# Interface edits in a minibinder against a DUF2384 domain-containing protein

## The starting design

The starting design was a 90-residue minibinder modelled against a DUF2384 domain-containing protein from an Actinomycetes bacterium. Every structure and outcome described here was computed, and none was measured.

Target sequence: MVRKGQVVSARTAAAVSKAALRASEYLGLKQKEFAQIVGVSPTKVSHLWAADYQLNSSIKSERENSILFIRLFKSLDAVLSDKEAARVWLRGENTALGDSPFNLIQSIEGLVHVVNYLESQQRQMDQ

Starting binder: MEKKNEKQPANSTEVIVDAIDEFAPEIKKNGKVDDKTSLHFIIFLIDFVFLLEELLDGDDDADEEAEEKLEKFRRRFARFLRRLRRRRRR

This is the structural model for those sequences.
């Protein structure tokens, strides 16, 4: 019986919530946009913003989307390193992706696609 | 007195969480923390998430290597917070 996993999972959920929320604010996302990306209801986002409510790690979609979003943020920072450039990039048309990253990340499939793209770009820069 | 006054401060996760909870409101409250400081704080949060994910992914929670990574992170984060507190005092 793995009770230690439940304690670590609760702490992970708290850390994920804080990281995702702060990253969204840094990228200039509105509350509704953040809610759509991580798959959280508007009511829950209002609570996150007001009371530091934690995302529930037991809800698979919330955790997966939030982890993908912070992976996106970390890779985007590694590639651009500039706040305004990151904000412009997020909403601008990207010919390699065939859409704006902002539009793509509205779905889990698009979010995964953008994350893979950015991590690939980061790896090419490290060479 | 028992030498386990604190149940092993070596639980780096709890120390890190407490520090995050103490500092996050100060960043939000000030509103004027520069972009680099905000970015560094977010990156620290993200790195912490990935360390916790490693602990969840592994079935052995007593991994000495994972604990060493958390302690290194805790020291870096503490240094970051001390530098920020110094700048605000000046």
């Amino acid at each position: 019986m793995v009770r230690k996993g439940q304690v670590v999972s609760a702490r992970t959920a708290a850390a994920v919530s804080k990281a995702a929320l702060r990253a969204s604010e840094y990228l200039g996302l509105k509350q509704k946009e953040f809610a759509q990306i991580v798959g959280v209801s508007p009511t829950k986002v209002s609570h996150l913003w007001a009371a530091d409510y934690q995302l529930n790690s037991s809800i698979k979609s919330e955790r997966e989307n939030s982890i993908l979003f912070i992976r996106l943020f970390k890779s985007l920072d590694a590639v651009l390193s500039d706040k305004e450039a990151a904000r412009v990039w997020l909403r601008g048309e990207n010919t390699a992706l065939g859409d704006s990253p902002f539009n793509l990340i509205q779905s889990i499939e698009g979010l995964v696609h953008v994350v893979n793209y950015l991590e690939s770009q980061q790896r090419q820069m490290d060479q | 007195m028992e030498k386990k006054n604190e149940k092993q401060p070596a639980n780096s996760t709890e120390v890190i969480v407490d520090a995050i909870d103490e500092f996050a409101p100060e960043i939000k409250k000030n509103g004027k923390v520069d972009d680099k400081t905000s970015l560094h704080f977010i990156i620290f949060l993200i790195d912490f998430v990935f360390l916790l994910e490693e602990l969840l992914d592994g079935d052995d929670d007593a991994d000495e290597e994972a604990e060493e990574k958390l302690e290194k992170f805790r020291r870096r984060f503490a240094r970051f917070l001390r530098r920020l507190r110094r700048r605000r005092r000046r």

Binder helix 2 made most of the contacts. Its L39, I42, I46, V49 and F50 lay across a surface that included the target's A15, V16, A23, Y26, I70 and F73, while L52, L55 and L56 covered the area around target V8 and T12. Helix 1 ran alongside, near target R11 and K18. Binder D21, D35, D47 and E53 formed salt bridges with target K18, K83, K74 and R63, respectively.

Each candidate was built from the template, the best design up to that point, and compared with it. All edits refer to the binder.

## Helix 2 and the adjoining helix 1

The first candidate carried L39I/E53K. L39 had rested on target Y26, F73 and D77, and E53 had paired with R63. It ranked worse. The binder adopted a different pose, with I39 against target R22, A23, Y26 and F73, and K53 only grazing V8 and S9. Placing a positive charge near R63 may have prompted the move.

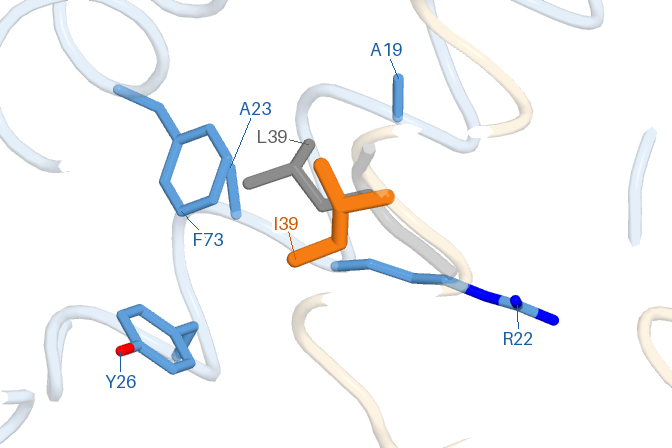
L39I near target R22, A23, Y26 and F73, with the old binder laid onto the new pose; in close-ups, old side chains are gray, new ones orange and target residues blue. Throughout, dashed lines are the polar contacts of just the one model drawn; the text counts only contacts that most of the models share.

A24S/I43V changed an alanine that skimmed target R22 and an isoleucine that leaned on F73. The ranking was about the same, and the template was kept. S24 hydrogen-bonded to R22, V43 only brushed D77, and binder I46 lost contact with target K74. A small polar gain may have offset the lost packing.

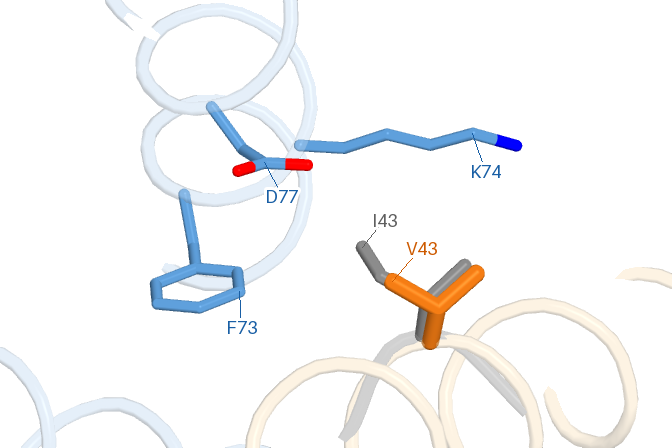
I43V with target F73, K74 and D77.

In D21Y/L56F, aromatic rings replaced the partner of target K18 and the leucine covering V8, S9 and T12. This candidate ranked worse. Y21 lay against target A14 and K18 and hydrogen-bonded to Q54, but F56 found no stable contact, and binder K28 lost its bond to the backbone of target W49. The new contacts apparently did not repay the lost salt bridge and leucine packing.

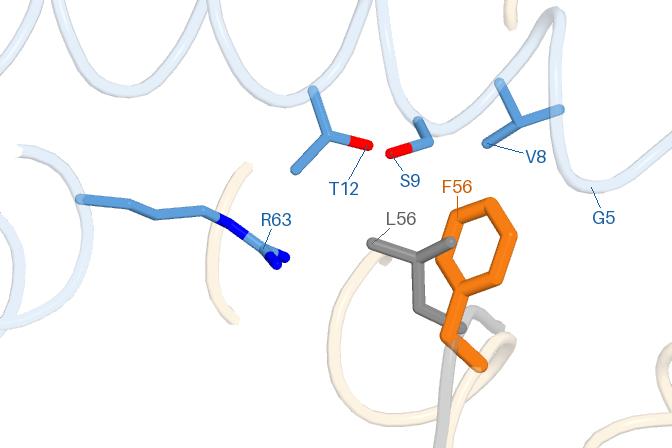
L56F with target V8, S9, T12 and R63.

S38V/F50W altered a serine with no lasting target contact and the phenylalanine lying against target R71. The result ranked far worse, and no binding pose could be predicted with confidence. Tryptophan may have been too bulky for the middle of the interface, though without a reliable structure the valine could not be excluded as the cause.

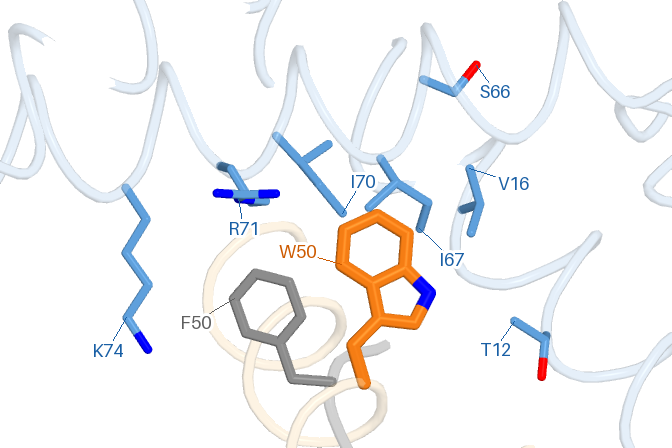
F50W laid onto the earlier design's pose, near target V16, I67, I70, R71 and K74.

## The R63 end and the Y26 patch

E53V/L56E removed the glutamate paired with target R63 and introduced another in place of the leucine on V8, S9 and T12. It ranked better and became the template. V53 lightly touched target T12, R63 and I67. E56 stayed against V8 and S9, hydrogen-bonded to T12 and to both the backbone and side chain of S9, and took over the R63 salt bridge. The acid probably fitted better one helical turn along, where hydroxyl groups could also satisfy it.

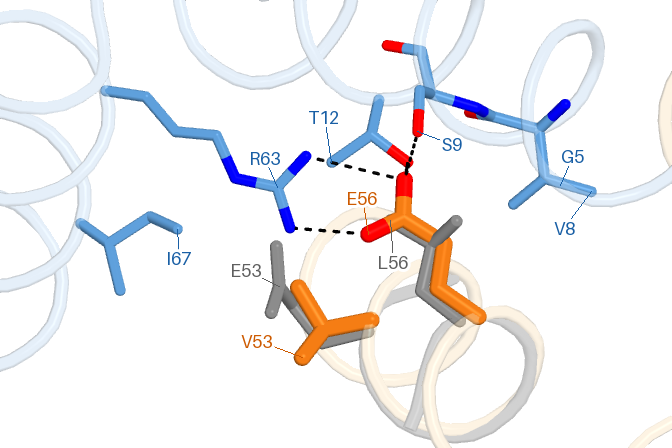
L56E and E53V with target V8, S9, T12, R63 and I67.

L39I/V53D revisited the leucine on target Y26, F73 and D77 and changed the valine near T12, R63 and I67. This pair ranked far worse. I39 kept the leucine's partners, whereas D53 scarcely reached R63. A poorly paired charge beside the nonpolar I67 was a plausible cause, although isoleucine's lower preference for helices might also have contributed.

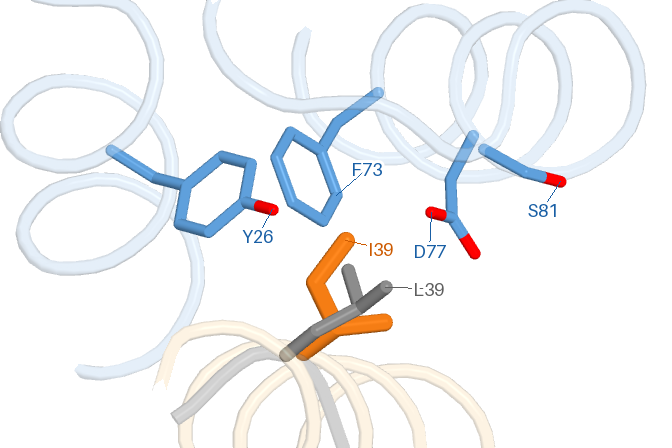
L39I with target Y26, F73, D77 and S81.

## The middle of helix 2

Before the edits L45Y/D47N, L45 sat on target K18 and A19, and D47 formed a salt bridge with K74. The candidate ranked worse. Y45 additionally reached A15, N47 hydrogen-bonded to K74, and binder F50 also met K74. However, binder T13 and L52 lost target R11, and F48 lost A15. The larger ring may have displaced its neighbours from the target helix.

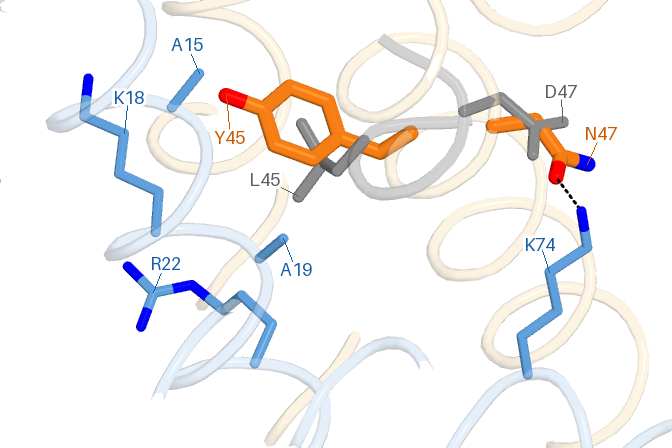
L45Y and D47N with target A15, K18, A19 and K74.

I42V/L45F changed the same leucine together with the isoleucine nestled among target R22, A23, Y26 and F73. It ranked far worse. V42 retained only R22 and F73. Like the tyrosine, F45 reached A15 while binder F48 and L52 lost contacts, and here L55 also left target V8. An underfilled pocket at 42 probably compounded the crowding at 45.

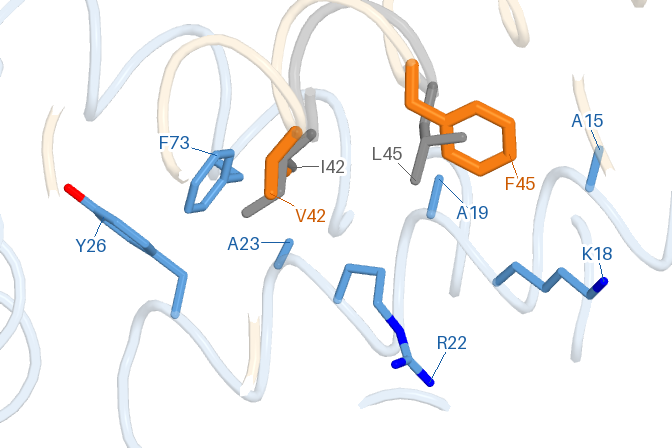
I42V and L45F with target A15, K18, A19, R22, A23, Y26 and F73.

L45T/I46V shortened the leucine on target K18 and A19 and the isoleucine on I70, F73 and K74. The design ranked worse. T45 no longer touched K18, and V46 no longer touched F73. Among other rearrangements, binder D63 lost a salt bridge to target K4. With the aromatic variants, this suggested that the centre of the interface was sensitive to side-chain size in both directions.

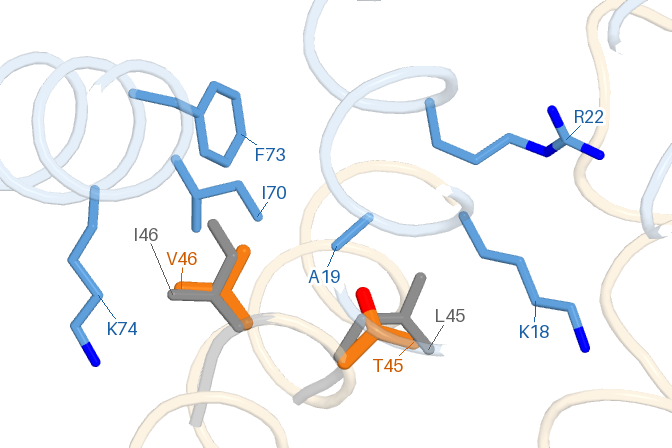
I46V and L45T with target K18, A19, I70, F73 and K74.

## The charged rim and position 53

K28E/D47E reversed the charge of a lysine that touched target R22 and hydrogen-bonded to the W49 backbone, and lengthened the aspartate paired with K74. The ranking was essentially unchanged, so neither edit was retained. E28 formed a salt bridge with R22 but lost W49 and approached the like-charged E25 of the target. E47 made no persistent contact. Gains and losses appeared to cancel.

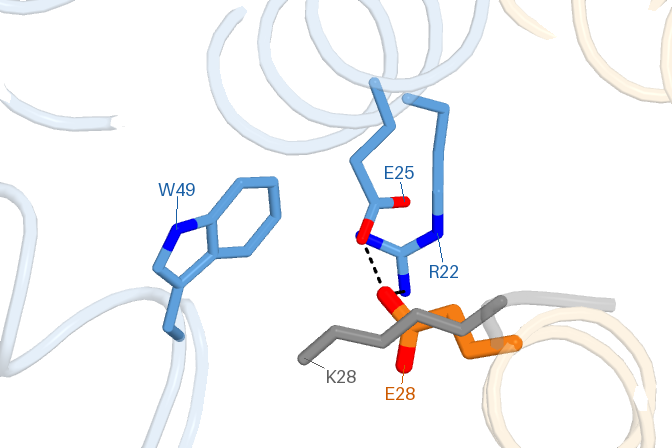
K28E with target R22, E25 and W49.

Next came E14R/V53E. E14 had paired with target R11, and V53 had been lightly touching T12, R63 and I67. The candidate ranked far worse. Neither new residue held a target contact, the pose shifted, and binder T13, D35 and L45 lost packing. R14 may have been repelled by R11, while the restored E53 may have clashed in charge with binder E56, which the starting design lacked.

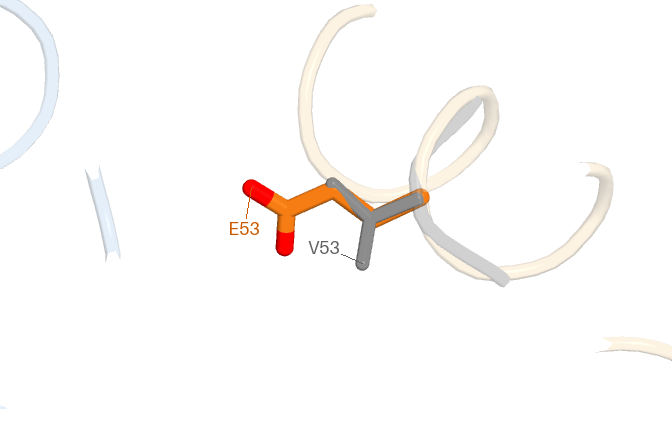
V53E, with the old binder laid onto the new pose and no target residue close enough to draw.

D47E/V53I again lengthened the partner of target K74, this time also enlarging the valine near I67. It ranked level with the template and was not adopted. I53 settled against I67, but E47 again lost its salt bridge, and binder L55 and E56 lost packing on target V8 and S9, respectively. Position 53 seemed to tolerate a slightly larger β-branched residue.

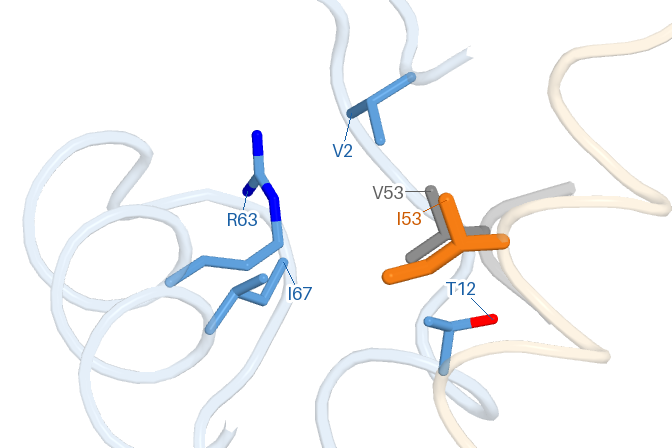
V53I with target T12, R63 and I67.

## The ends of the helix 2 contact face

S12N/S38E replaced two serines, neither of which had a stable target contact. The candidate ranked better and became the new template. N12 remained out of contact, whereas E38 lay against target Y26 and formed a salt bridge with K83. Some contacts near target K4, V8 and S9 were lost. Extending the interface at 38 was the likelier source of the gain, although the edits were not tested separately.

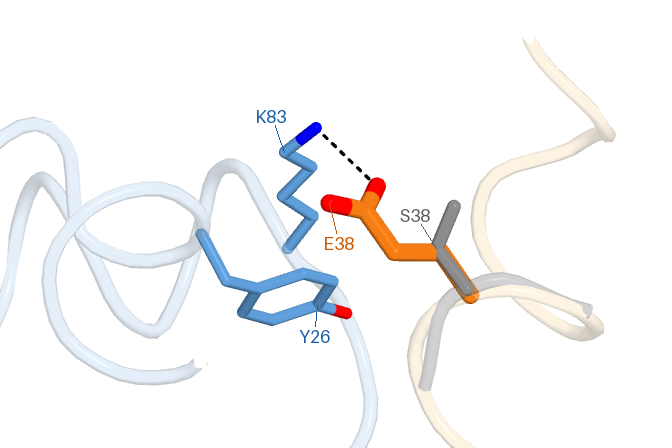
S38E with target Y26 and K83.

F41M/V53L exchanged a phenylalanine resting on target R22 and the valine that now skimmed T12 and I67. It ranked worse. L53 packed against both residues, but binder E56 lost its salt bridge to target R63, and M41 made no lasting contact. Closer packing at 53 apparently did not compensate for these losses.

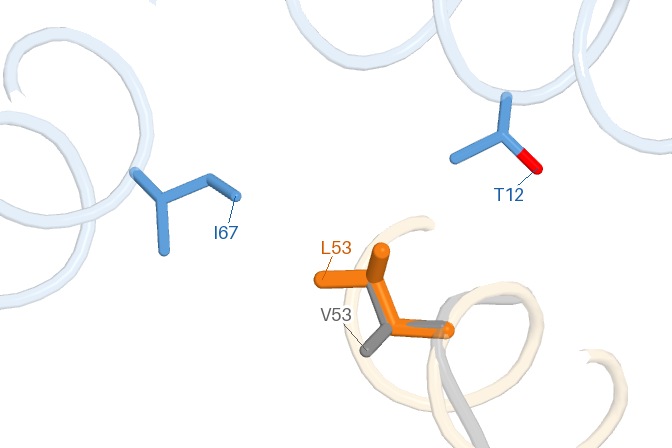
V53L with target T12 and I67.

E38I/L52Q took away the glutamate on target Y26 and K83 and the leucine on R11 and T12. This candidate ranked below the template. I38 only grazed Y26, Q52 kept T12 alone, and binder E56 lost its packing on T12. Reduced contact at both ends of the helix probably explained the decline.

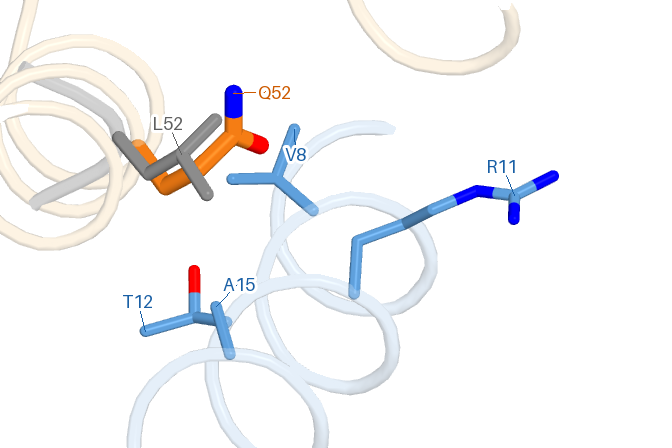
L52Q with target V8, R11, T12 and A15.

D35K/L39R put positive charges in place of the aspartate paired with target K83 and the leucine on Y26, F73 and D77. The ranking hardly moved, and the template stood. K35 still touched K83, without a salt bridge. R39 gave up F73 but kept Y26, paired with D77 and hydrogen-bonded to the S81 backbone. Its long side chain seemed able to combine packing with polar bonds, perhaps balancing the loss at 35.

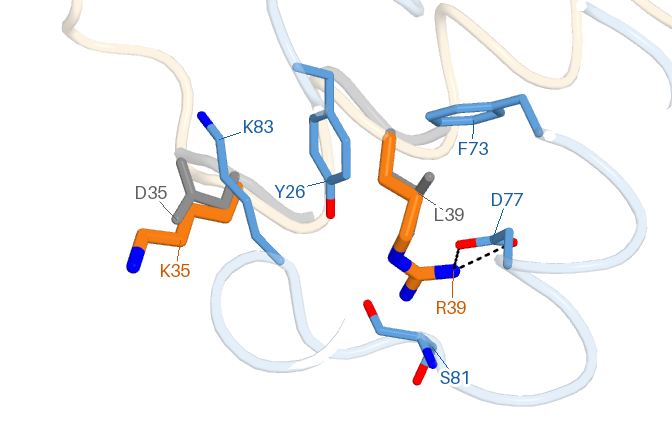
L39R and D35K with target Y26, F73, D77, S81 and K83.

E38R/E56L replaced the glutamate at target Y26 and K83 and the one bonded to S9, T12 and R63. It ranked about the same and was not carried forward. R38 had no stable contact, L56 covered target G5, V8, S9 and T12, and binder I27 gained contact with target R22. The contacts did not readily explain so little change, but the result indicated that neither glutamate was indispensable.

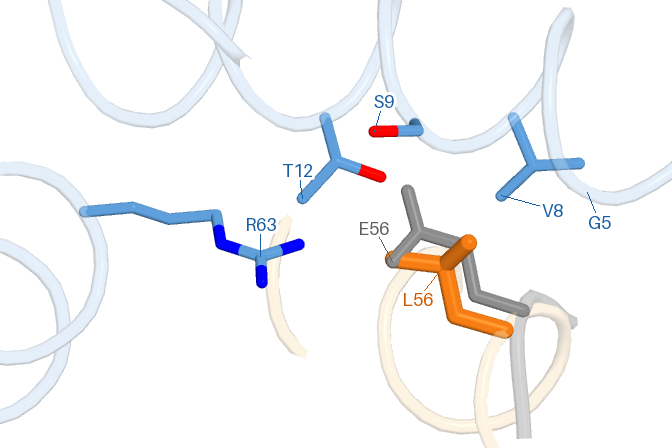
E56L with target G5, V8, S9, T12 and R63.

## The R22 and D77 edges

A24D/I43R introduced charges at the alanine that skimmed target R22 and the isoleucine lying on F73, K74 and D77. The candidate ranked better and replaced the template. D24 formed salt bridges with target K18 and R22, and R43 formed one with D77. Binder K28 hydrogen-bonded to the target W49 backbone and L45 reached R22, while D47 lost its salt bridge with K74 and V49 lost I70. Matching the target's charges on both edges probably outweighed the lost contacts.

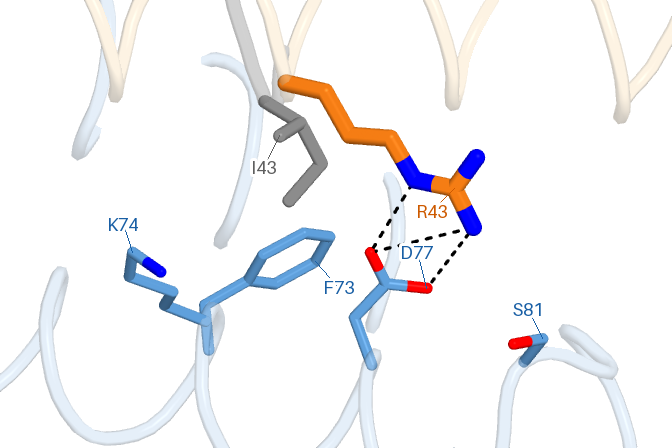
I43R with target F73, K74, D77 and S81.

## The final interface

That last candidate was the best overall. It carried S12N/A24D/S38E/I43R/E53V/L56E, ranked far better than the starting design and had a confidently predicted interface.

Final binder: MEKKNEKQPANNTEVIVDAIDEFDPEIKKNGKVDDKTELHFIRFLIDFVFLLVELEDGDDDADEEAEEKLEKFRRRFARFLRRLRRRRRR

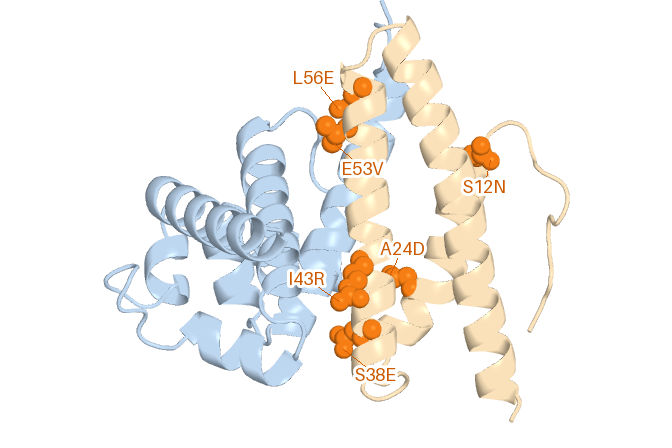
The final complex, with the target pale blue, the binder pale orange and side chains that differ from the start as orange spheres.

Because edits came in pairs, preferences at single positions remained inferences. The predictions favored a closely fitted hydrophobic face on binder helix 2: I42 among target A23, Y26 and F73, L45 over A19, I46 and F50 around I70, V49 on A15 and V16, and L52 on R11 and T12. Position 39 accommodated leucine or arginine, and position 53 did best with valine or isoleucine.

Around this core, the predictions favored complementary charges: binder acids at 14, 21 and 24 facing target R11, K18 and R22, and arginine at 43 facing D77. Acids at 35 and 38 paired with K83, and glutamate at 56 engaged S9, T12 and R63, though these were replaceable and leucine also served at 56. The predictions argued against smaller residues at 42, 45 and 46, aromatic rings at 45 or 56, tryptophan at 50, isoleucine at 39, glutamine at 52, arginine at 14 and a charge of either sign at 53.